Designing an antibody Fv against small ribosomal subunit protein uS9

The target is small ribosomal subunit protein uS9: MTHAKVIDGRYYGTGKRKNAIARVFLSSGAGNVTVNGRTFDNYFPREILRIIAMQPFAALGKENQFDVEVNVRGGGVSSQAEAVRHGIARALVRLDEHNKPTLKRAGYLTRDARKKERKKPGQPGARKKFQYSKR

The starting Fv is: VH: QVQLVQSGAEVKKPGSSVKVSCKASGGSFRDFIFSWVRQAPGQGLEYLGWILHHYRAFKYNEKFKGRVTITADKSTSTAYMELSSLRSEDTAVYYCARVNIDDDEDEYIYYWGQGTMVTVSS VL: DVVMTQSPLSLPVTLGQPASISCRSSQSLLSSNGTAYLYWFQQRPGQSPRRLIYKGSNRYSGVPDRFSGSGSGTDFTLKISRVEAEDVGVYYCMQDKRLLLTFGQGTKLEIK

This is the structural model for those sequences.
Amino acid sequence: MTHAKVIDGRYYGTGKRKNAIARVFLSSGAGNVTVNGRTFDNYFPREILRIIAMQPFAALGKENQFDVEVNVRGGGVSSQAEAVRHGIARALVRLDEHNKPTLKRAGYLTRDARKKERKKPGQPGARKKFQYSKR
Amino acid sequence: QVQLVQSGAEVKKPGSSVKVSCKASGGSFRDFIFSWVRQAPGQGLEYLGWILHHYRAFKYNEKFKGRVTITADKSTSTAYMELSSLRSEDTAVYYCARVNIDDDEDEYIYYWGQGTMVTVSS
Amino acid sequence: DVVMTQSPLSLPVTLGQPASISCRSSQSLLSSNGTAYLYWFQQRPGQSPRRLIYKGSNRYSGVPDRFSGSGSGTDFTLKISRVEAEDVGVYYCMQDKRLLLTFGQGTKLEIK
């Protein structure tokens, strides 16, 4: 039985994209998100950036079930949102290894663009919970 | 210079489908949100939906539930809008528009295509 | 959905006189960082929408300074200080705070 290491009651994941590095801490909760000590909408004021960051939760159908604390730096805003997405995905695998096939298939566990080939068949109408915009 | 060039006008029968293309030049396709908007004769602008292809994100206006599909092809820098089960009230000019989510100079600029007239008649 | 309501819907103006168009949203368009996600577009007959104002009050490059935008929250105004013949057309407000973009009904500006 593999059990992810729990630090202070939270599951940790590091995400990276270009020069952006995100340190992500997950815990059970109501979906509160903080980024660099700021609220999610204050740090990422464009809705699309928040959607990108949260895609791992949408892919698993686990929206609003976790509190997320993020320390992010470097890169531009879209790279930071991708880095956060990557860190969340890695923390979710640490939380439960059964999450890994779904997150890997969606391409959220790698930081390179090769994952486009996997996501092409599922882009339009593939999953109602995969993407925020399907609602 | 950024340009959006749309496919030509189409005349369709009720019950058929139409697929309009929108080819973008200039800029990075990866970070473009492509939006589709239509305008019936004498009417205002009505939003159909959007796609951000690289991030596998999209959303459709619920009014068109099940009838609209928006896709994109990075290799040709082209977005597509397909509307099925056409009705006479779908007669309109269809526009694509795009905005860049991560560009200091481009982040708030909506570029519009020239429009594509789609006429649905018996 | 964010409902956008424009008034007036028809605006006949004497050449050289000011014009004012109101746009009201059903939800605040102000982000927590103070940015208003409100745009104004002009559409001349038979043409694509032409950008005028972004983020509530900022003119795009090439837009004459007789156009100005103001407002915050849910209430926004487009003003033209001196209407010229080339200003004839339909004016739309649009929001992109929520990604299902929504538009006002349009205001048709005409010269009397």

Every structure and outcome here is a computational prediction, and none comes from an assay.

What happens with H:H54Q and H:R56K, both in CDR-H2? (H: and L: mark the heavy and light chains, unprefixed residues are the target's, and each chain is numbered sequentially.)

Result: Predicted affinity falls. H:R56 lay against A106 and hydrogen-bonded to its backbone, while H:H54 had no lasting contact. Lysine may replace arginine poorly, but the variant cannot be placed reliably enough to tell.

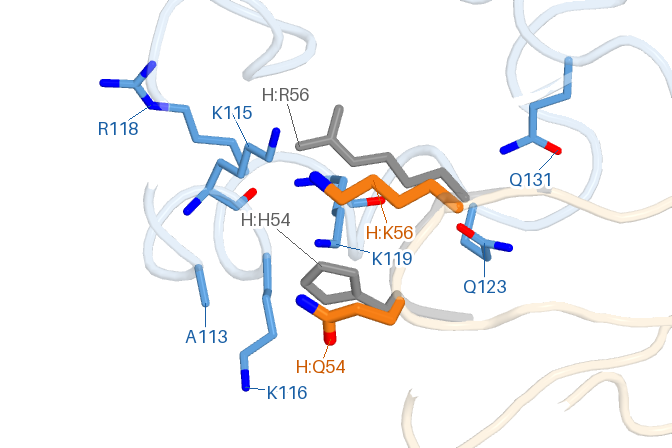
H:H54Q and H:R56K are overlaid on the earlier pose near K115, K116 and R118, with old side chains gray, new ones orange and target residues blue. Each close-up shows one of several predicted models, with close polar atoms joined by dashes; the text follows the consensus of the predictions, so the two can differ.

How about H:L52K in CDR-H2, with H:I101S and H:D102N in CDR-H3?

Result: The calculation disfavors them. H:L52 and H:I101 both rested on I48, and H:D102 grazed S78. No dependable pose emerges, but charged and polar replacements probably suit the hydrophobic I48 poorly.

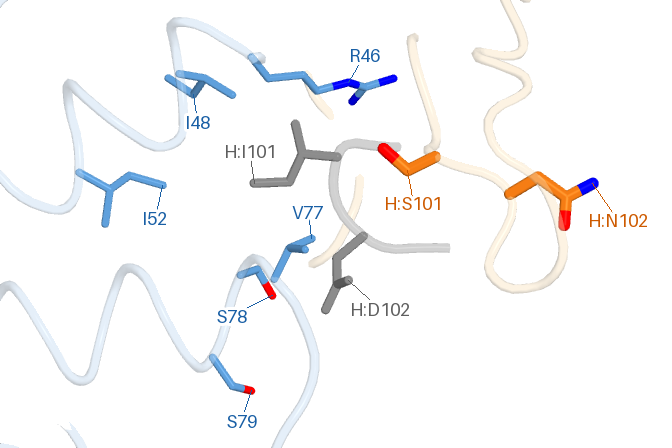
H:I101S and H:D102N are overlaid on the earlier pose beside R46, I48 and S78.

What do H:D102W and H:Y108E do in CDR-H3?

Result: Predicted binding is weaker. The original residues only brushed S78 and R46, respectively, and the new pose is uncertain, so the contacts leave this unexplained.

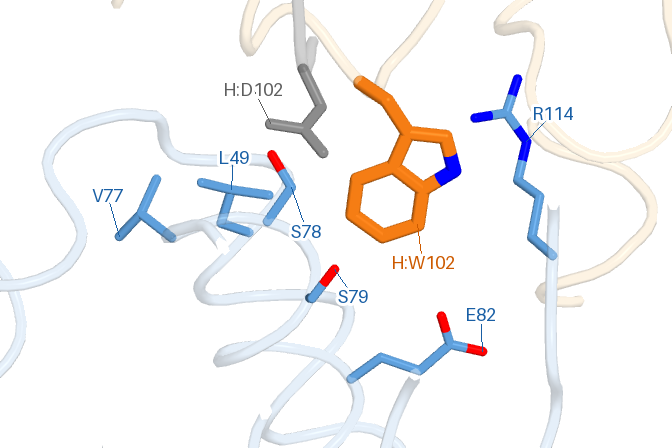
H:D102W appears with L49, V77 and S78.

Suppose the step is H:D102V instead, with H:S28N in CDR-H1?

Result: Predicted affinity rises, and both swaps enter the best design so far. The pose shifts, and H:V102 skims R46 where aspartate skimmed S78. Position H:28 has no stable contact either way. A small nonpolar side chain may suit H:102, but neither swap is tested alone.

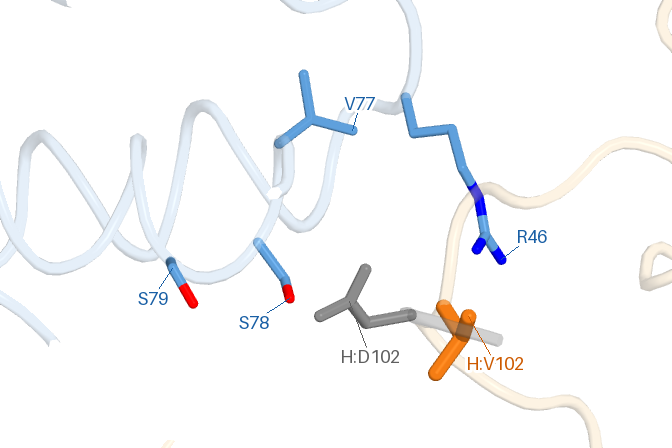
H:D102V is shown near R46, V77 and S78.

From there, where do H:I33Y in CDR-H1 and L:S32E in CDR-L1 lead?

Result: This variant is expected to be a much weaker binder. H:I33 sat against I48, while L:S32 touched and hydrogen-bonded to N42. Larger side chains may crowd these sites, though there is no trustworthy pose to confirm it.

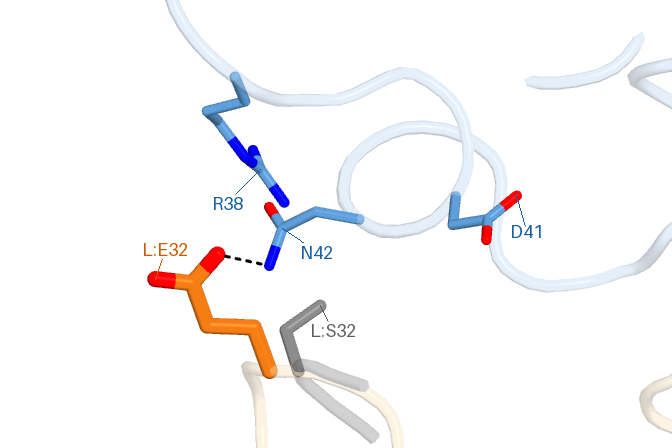
L:S32E is drawn with R38, D41 and N42.

What follows from H:W50Y in CDR-H2 and H:N100E in CDR-H3?

Result: Predicted affinity drops. Tryptophan pressed against I48 and I51, which the smaller tyrosine hardly reaches, and H:100 loses its backbone hydrogen bond with R46. As the Fv moves, H:I33 and H:I101 leave I48. R46 gains packing from L:Y37, a hydrogen bond from L:Y39 and a salt bridge from L:D96, apparently too little compensation.

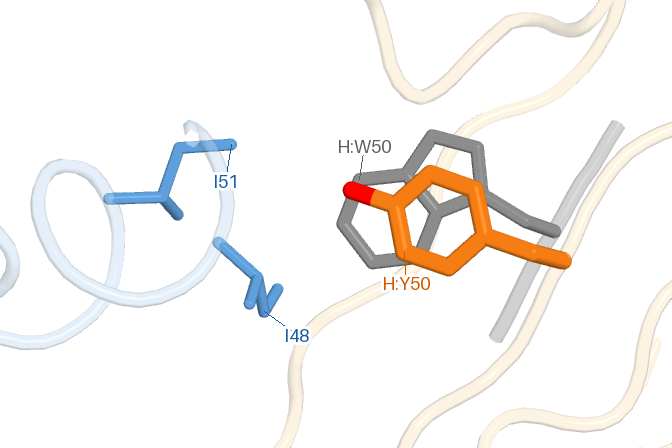
H:W50Y appears beside I48 and I51.

How does the design respond to H:R30K in CDR-H1 and H:Y55R in CDR-H2?

Result: It is expected to bind more weakly. Position H:30 gives up its salt bridge with E82 and trades one positive neighbor, R17, for another, K18. H:R55 keeps tyrosine's packing against I52 and E82, forms its own E82 salt bridge, and bonds with S78 and R85 instead of Q55. The shifted pose adds contacts elsewhere but breaks the bond between H:N100 and R46. No single cause stands out.

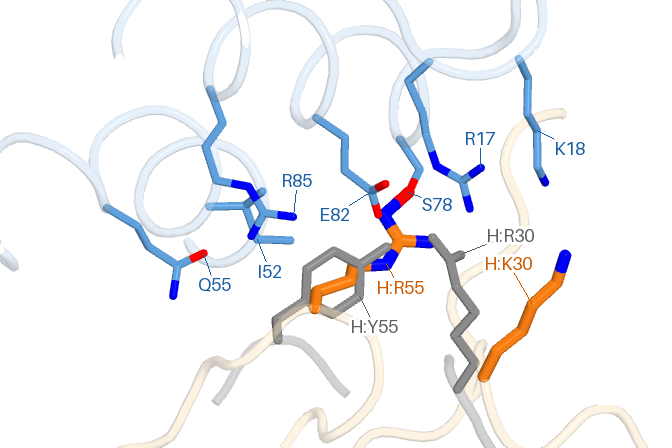
H:R30K and H:Y55R are shown with R17, K18, I52 and E82.

What about H:D103L in CDR-H3 and L:L99M in CDR-L3?

Result: Predicted binding is about the same, and neither swap is kept. Methionine preserves the backbone hydrogen bond with E47 and leans on E47 and I51 instead of I48, plausibly an even trade. Position H:103 loses only a faint touch on R46.

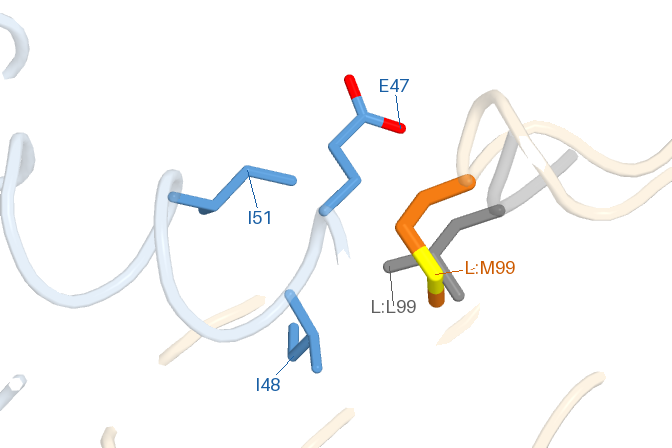
L:L99M is drawn with E47, I48 and I51.

Which way do H:V99Q and H:I101D, both in CDR-H3, move the prediction?

Result: Predicted affinity falls sharply. H:V99 merely grazed R46, but H:I101 made a backbone hydrogen bond with it and covered I48. The variant's pose is unresolved, but a carboxylate beside that hydrophobic side chain is a likely liability.

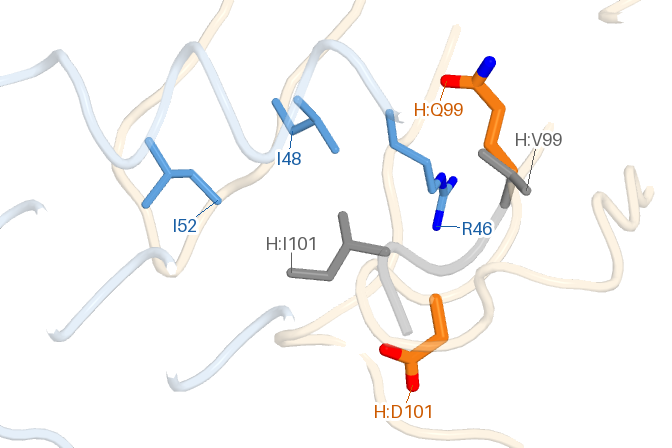
H:V99Q and H:I101D are overlaid on the earlier pose near R46, I48 and I52.

What if the step pairs H:R30D in CDR-H1 with L:S31Y in CDR-L1?

Result: The pair is disfavored by the calculation. In a shifted pose, tyrosine settles against P45, but H:D30 has no lasting partner. Losing the E82 salt bridge may outweigh escaping repulsion from R17, which would also fit H:R30K.

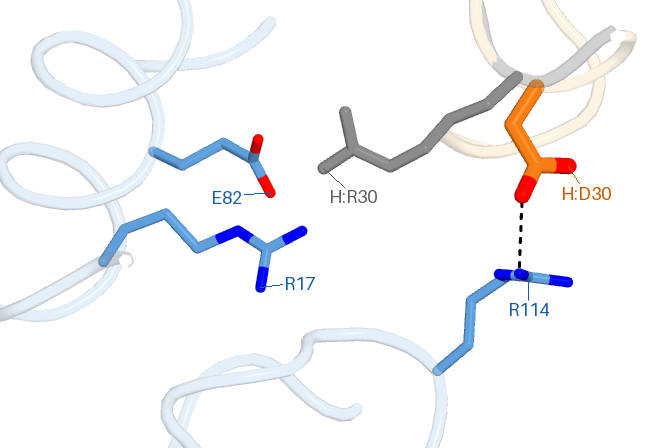
H:R30D appears with R17, E82 and R114.

What would you expect from H:E105P in CDR-H3 and L:R98K in CDR-L3?

Result: Predicted binding is stronger, making this the best design so far. L:R98 stood near the likewise positive R50, whereas lysine, in an adjusted pose, lightly touches the acidic E47. Reduced repulsion may help. Position H:105 makes no steady contact before or after, though proline could stiffen the loop.

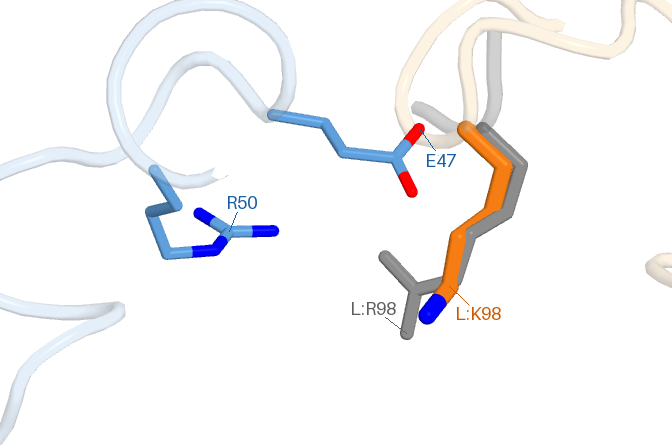
L:R98K is shown with E47 and R50.

On that background, how do H:W50K in CDR-H2 and L:Y37L in CDR-L1 fare?

Result: Predicted binding is far weaker. Lysine abandons tryptophan's contacts with I48 and I51, and H:I33 slips off I48 as the pose changes. L:L37 brushes P45 but no longer R46. New packing elsewhere, against V77 and I51, seems unable to replace the large aromatic ring.

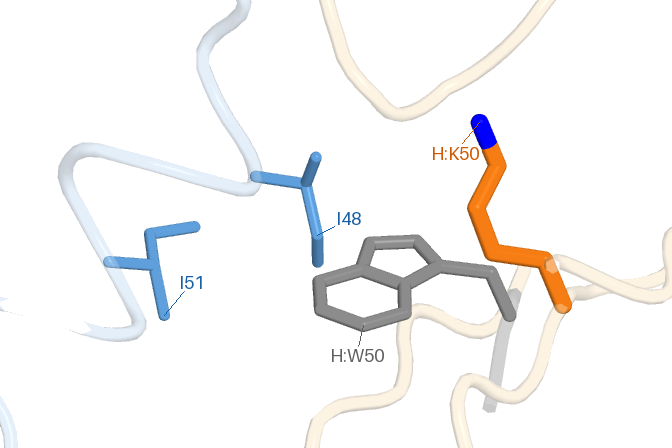
H:W50K is drawn beside I48 and I51.

And H:R56W in CDR-H2, with L:Y37I in CDR-L1?

Result: The calculation strongly disfavors them. The Fv moves, and tryptophan only grazes Q55 where arginine bonded to the A106 backbone. Position L:37 loses its light contacts with P45 and R46. Either loss could matter.

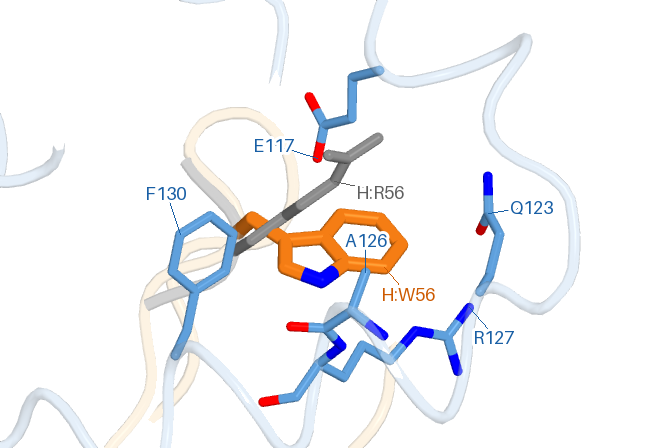
H:R56W appears near Q123, A126 and F130, with the old binder overlaid on the new pose.

What comes of L:Y37R in CDR-L1, with L:K97V and L:L100E in CDR-L3?

Result: Predicted affinity rises, and all three swaps are kept. L:R37 lies against R46 despite their like charges. Position L:97 still skims E47, and L:100 still has no stable contact. The pose shifts, bringing H:V102 against L49 and V77 and letting L:S32 hydrogen-bond to the D41 backbone. These gains may explain the improvement, but no swap can be credited alone.

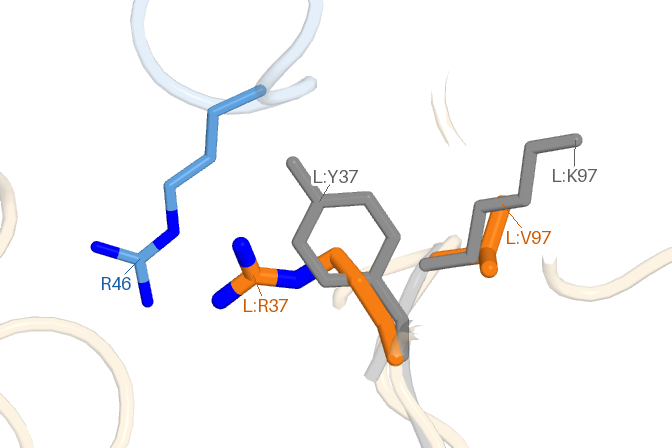
L:Y37R and L:K97V appear with R46, with the old binder overlaid on the new pose.

What is the effect of H:V99G in CDR-H3 and L:S31L in CDR-L1?

Result: A weaker binder is expected. Leucine contacts P45 more fully than serine did, but glycine loses a slight touch on R46, and the altered pose pulls H:V102 off L49 and V77. Glycine may loosen the loop.

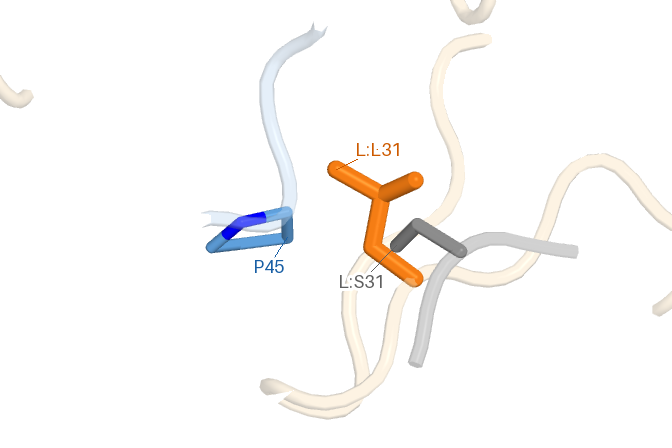
L:S31L is shown beside P45.

The best design overall carries H:S28N, H:D102V, H:E105P, L:Y37R, L:K97V, L:R98K and L:L100E. Its interface is confidently modelled, and its predicted binding is far stronger than the starting Fv's.

Its sequence is: VH: QVQLVQSGAEVKKPGSSVKVSCKASGGNFRDFIFSWVRQAPGQGLEYLGWILHHYRAFKYNEKFKGRVTITADKSTSTAYMELSSLRSEDTAVYYCARVNIVDDPDEYIYYWGQGTMVTVSS VL: DVVMTQSPLSLPVTLGQPASISCRSSQSLLSSNGTARLYWFQQRPGQSPRRLIYKGSNRYSGVPDRFSGSGSGTDFTLKISRVEAEDVGVYYCMQDVKLELTFGQGTKLEIK

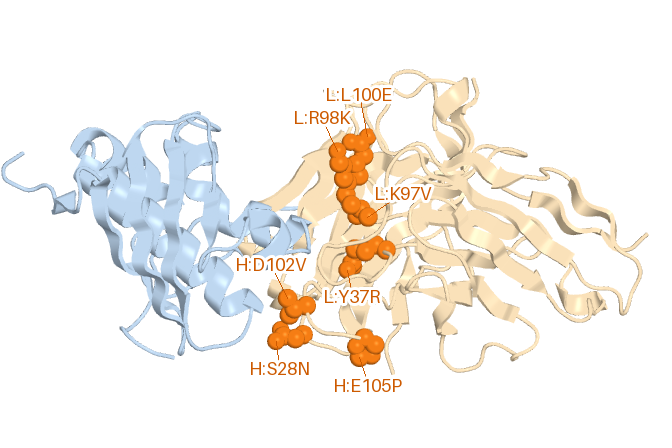
The whole final complex shows the target in pale blue, the binder in pale orange and side chains changed from the start as orange spheres.

So what does this target want? The predictions favor hydrophobic cover for I48 from H:I33, H:L52, H:I101 and L:L99, with the broad ring of H:W50 also reaching I51. Methionine appears tolerated at L:99. They favor a compact valine at H:102 against L49, V77 and S78, with H:R30 and H:Y55 engaging E82 and arginine retained at H:56. Backbone hydrogen bonds link H:N100, H:I101 and H:E107 to R46, and L:L99 to E47, while the small, polar L:S32 meets D41 and N42. The favored combinations also include arginine at L:37 and lysine at L:98.

Because the swaps come in groups, the cautions are inferences: avoid charged or polar replacements around I48, a smaller ring at H:50, extra bulk at H:33 or L:32, and loss of the salt bridge between H:R30 and E82.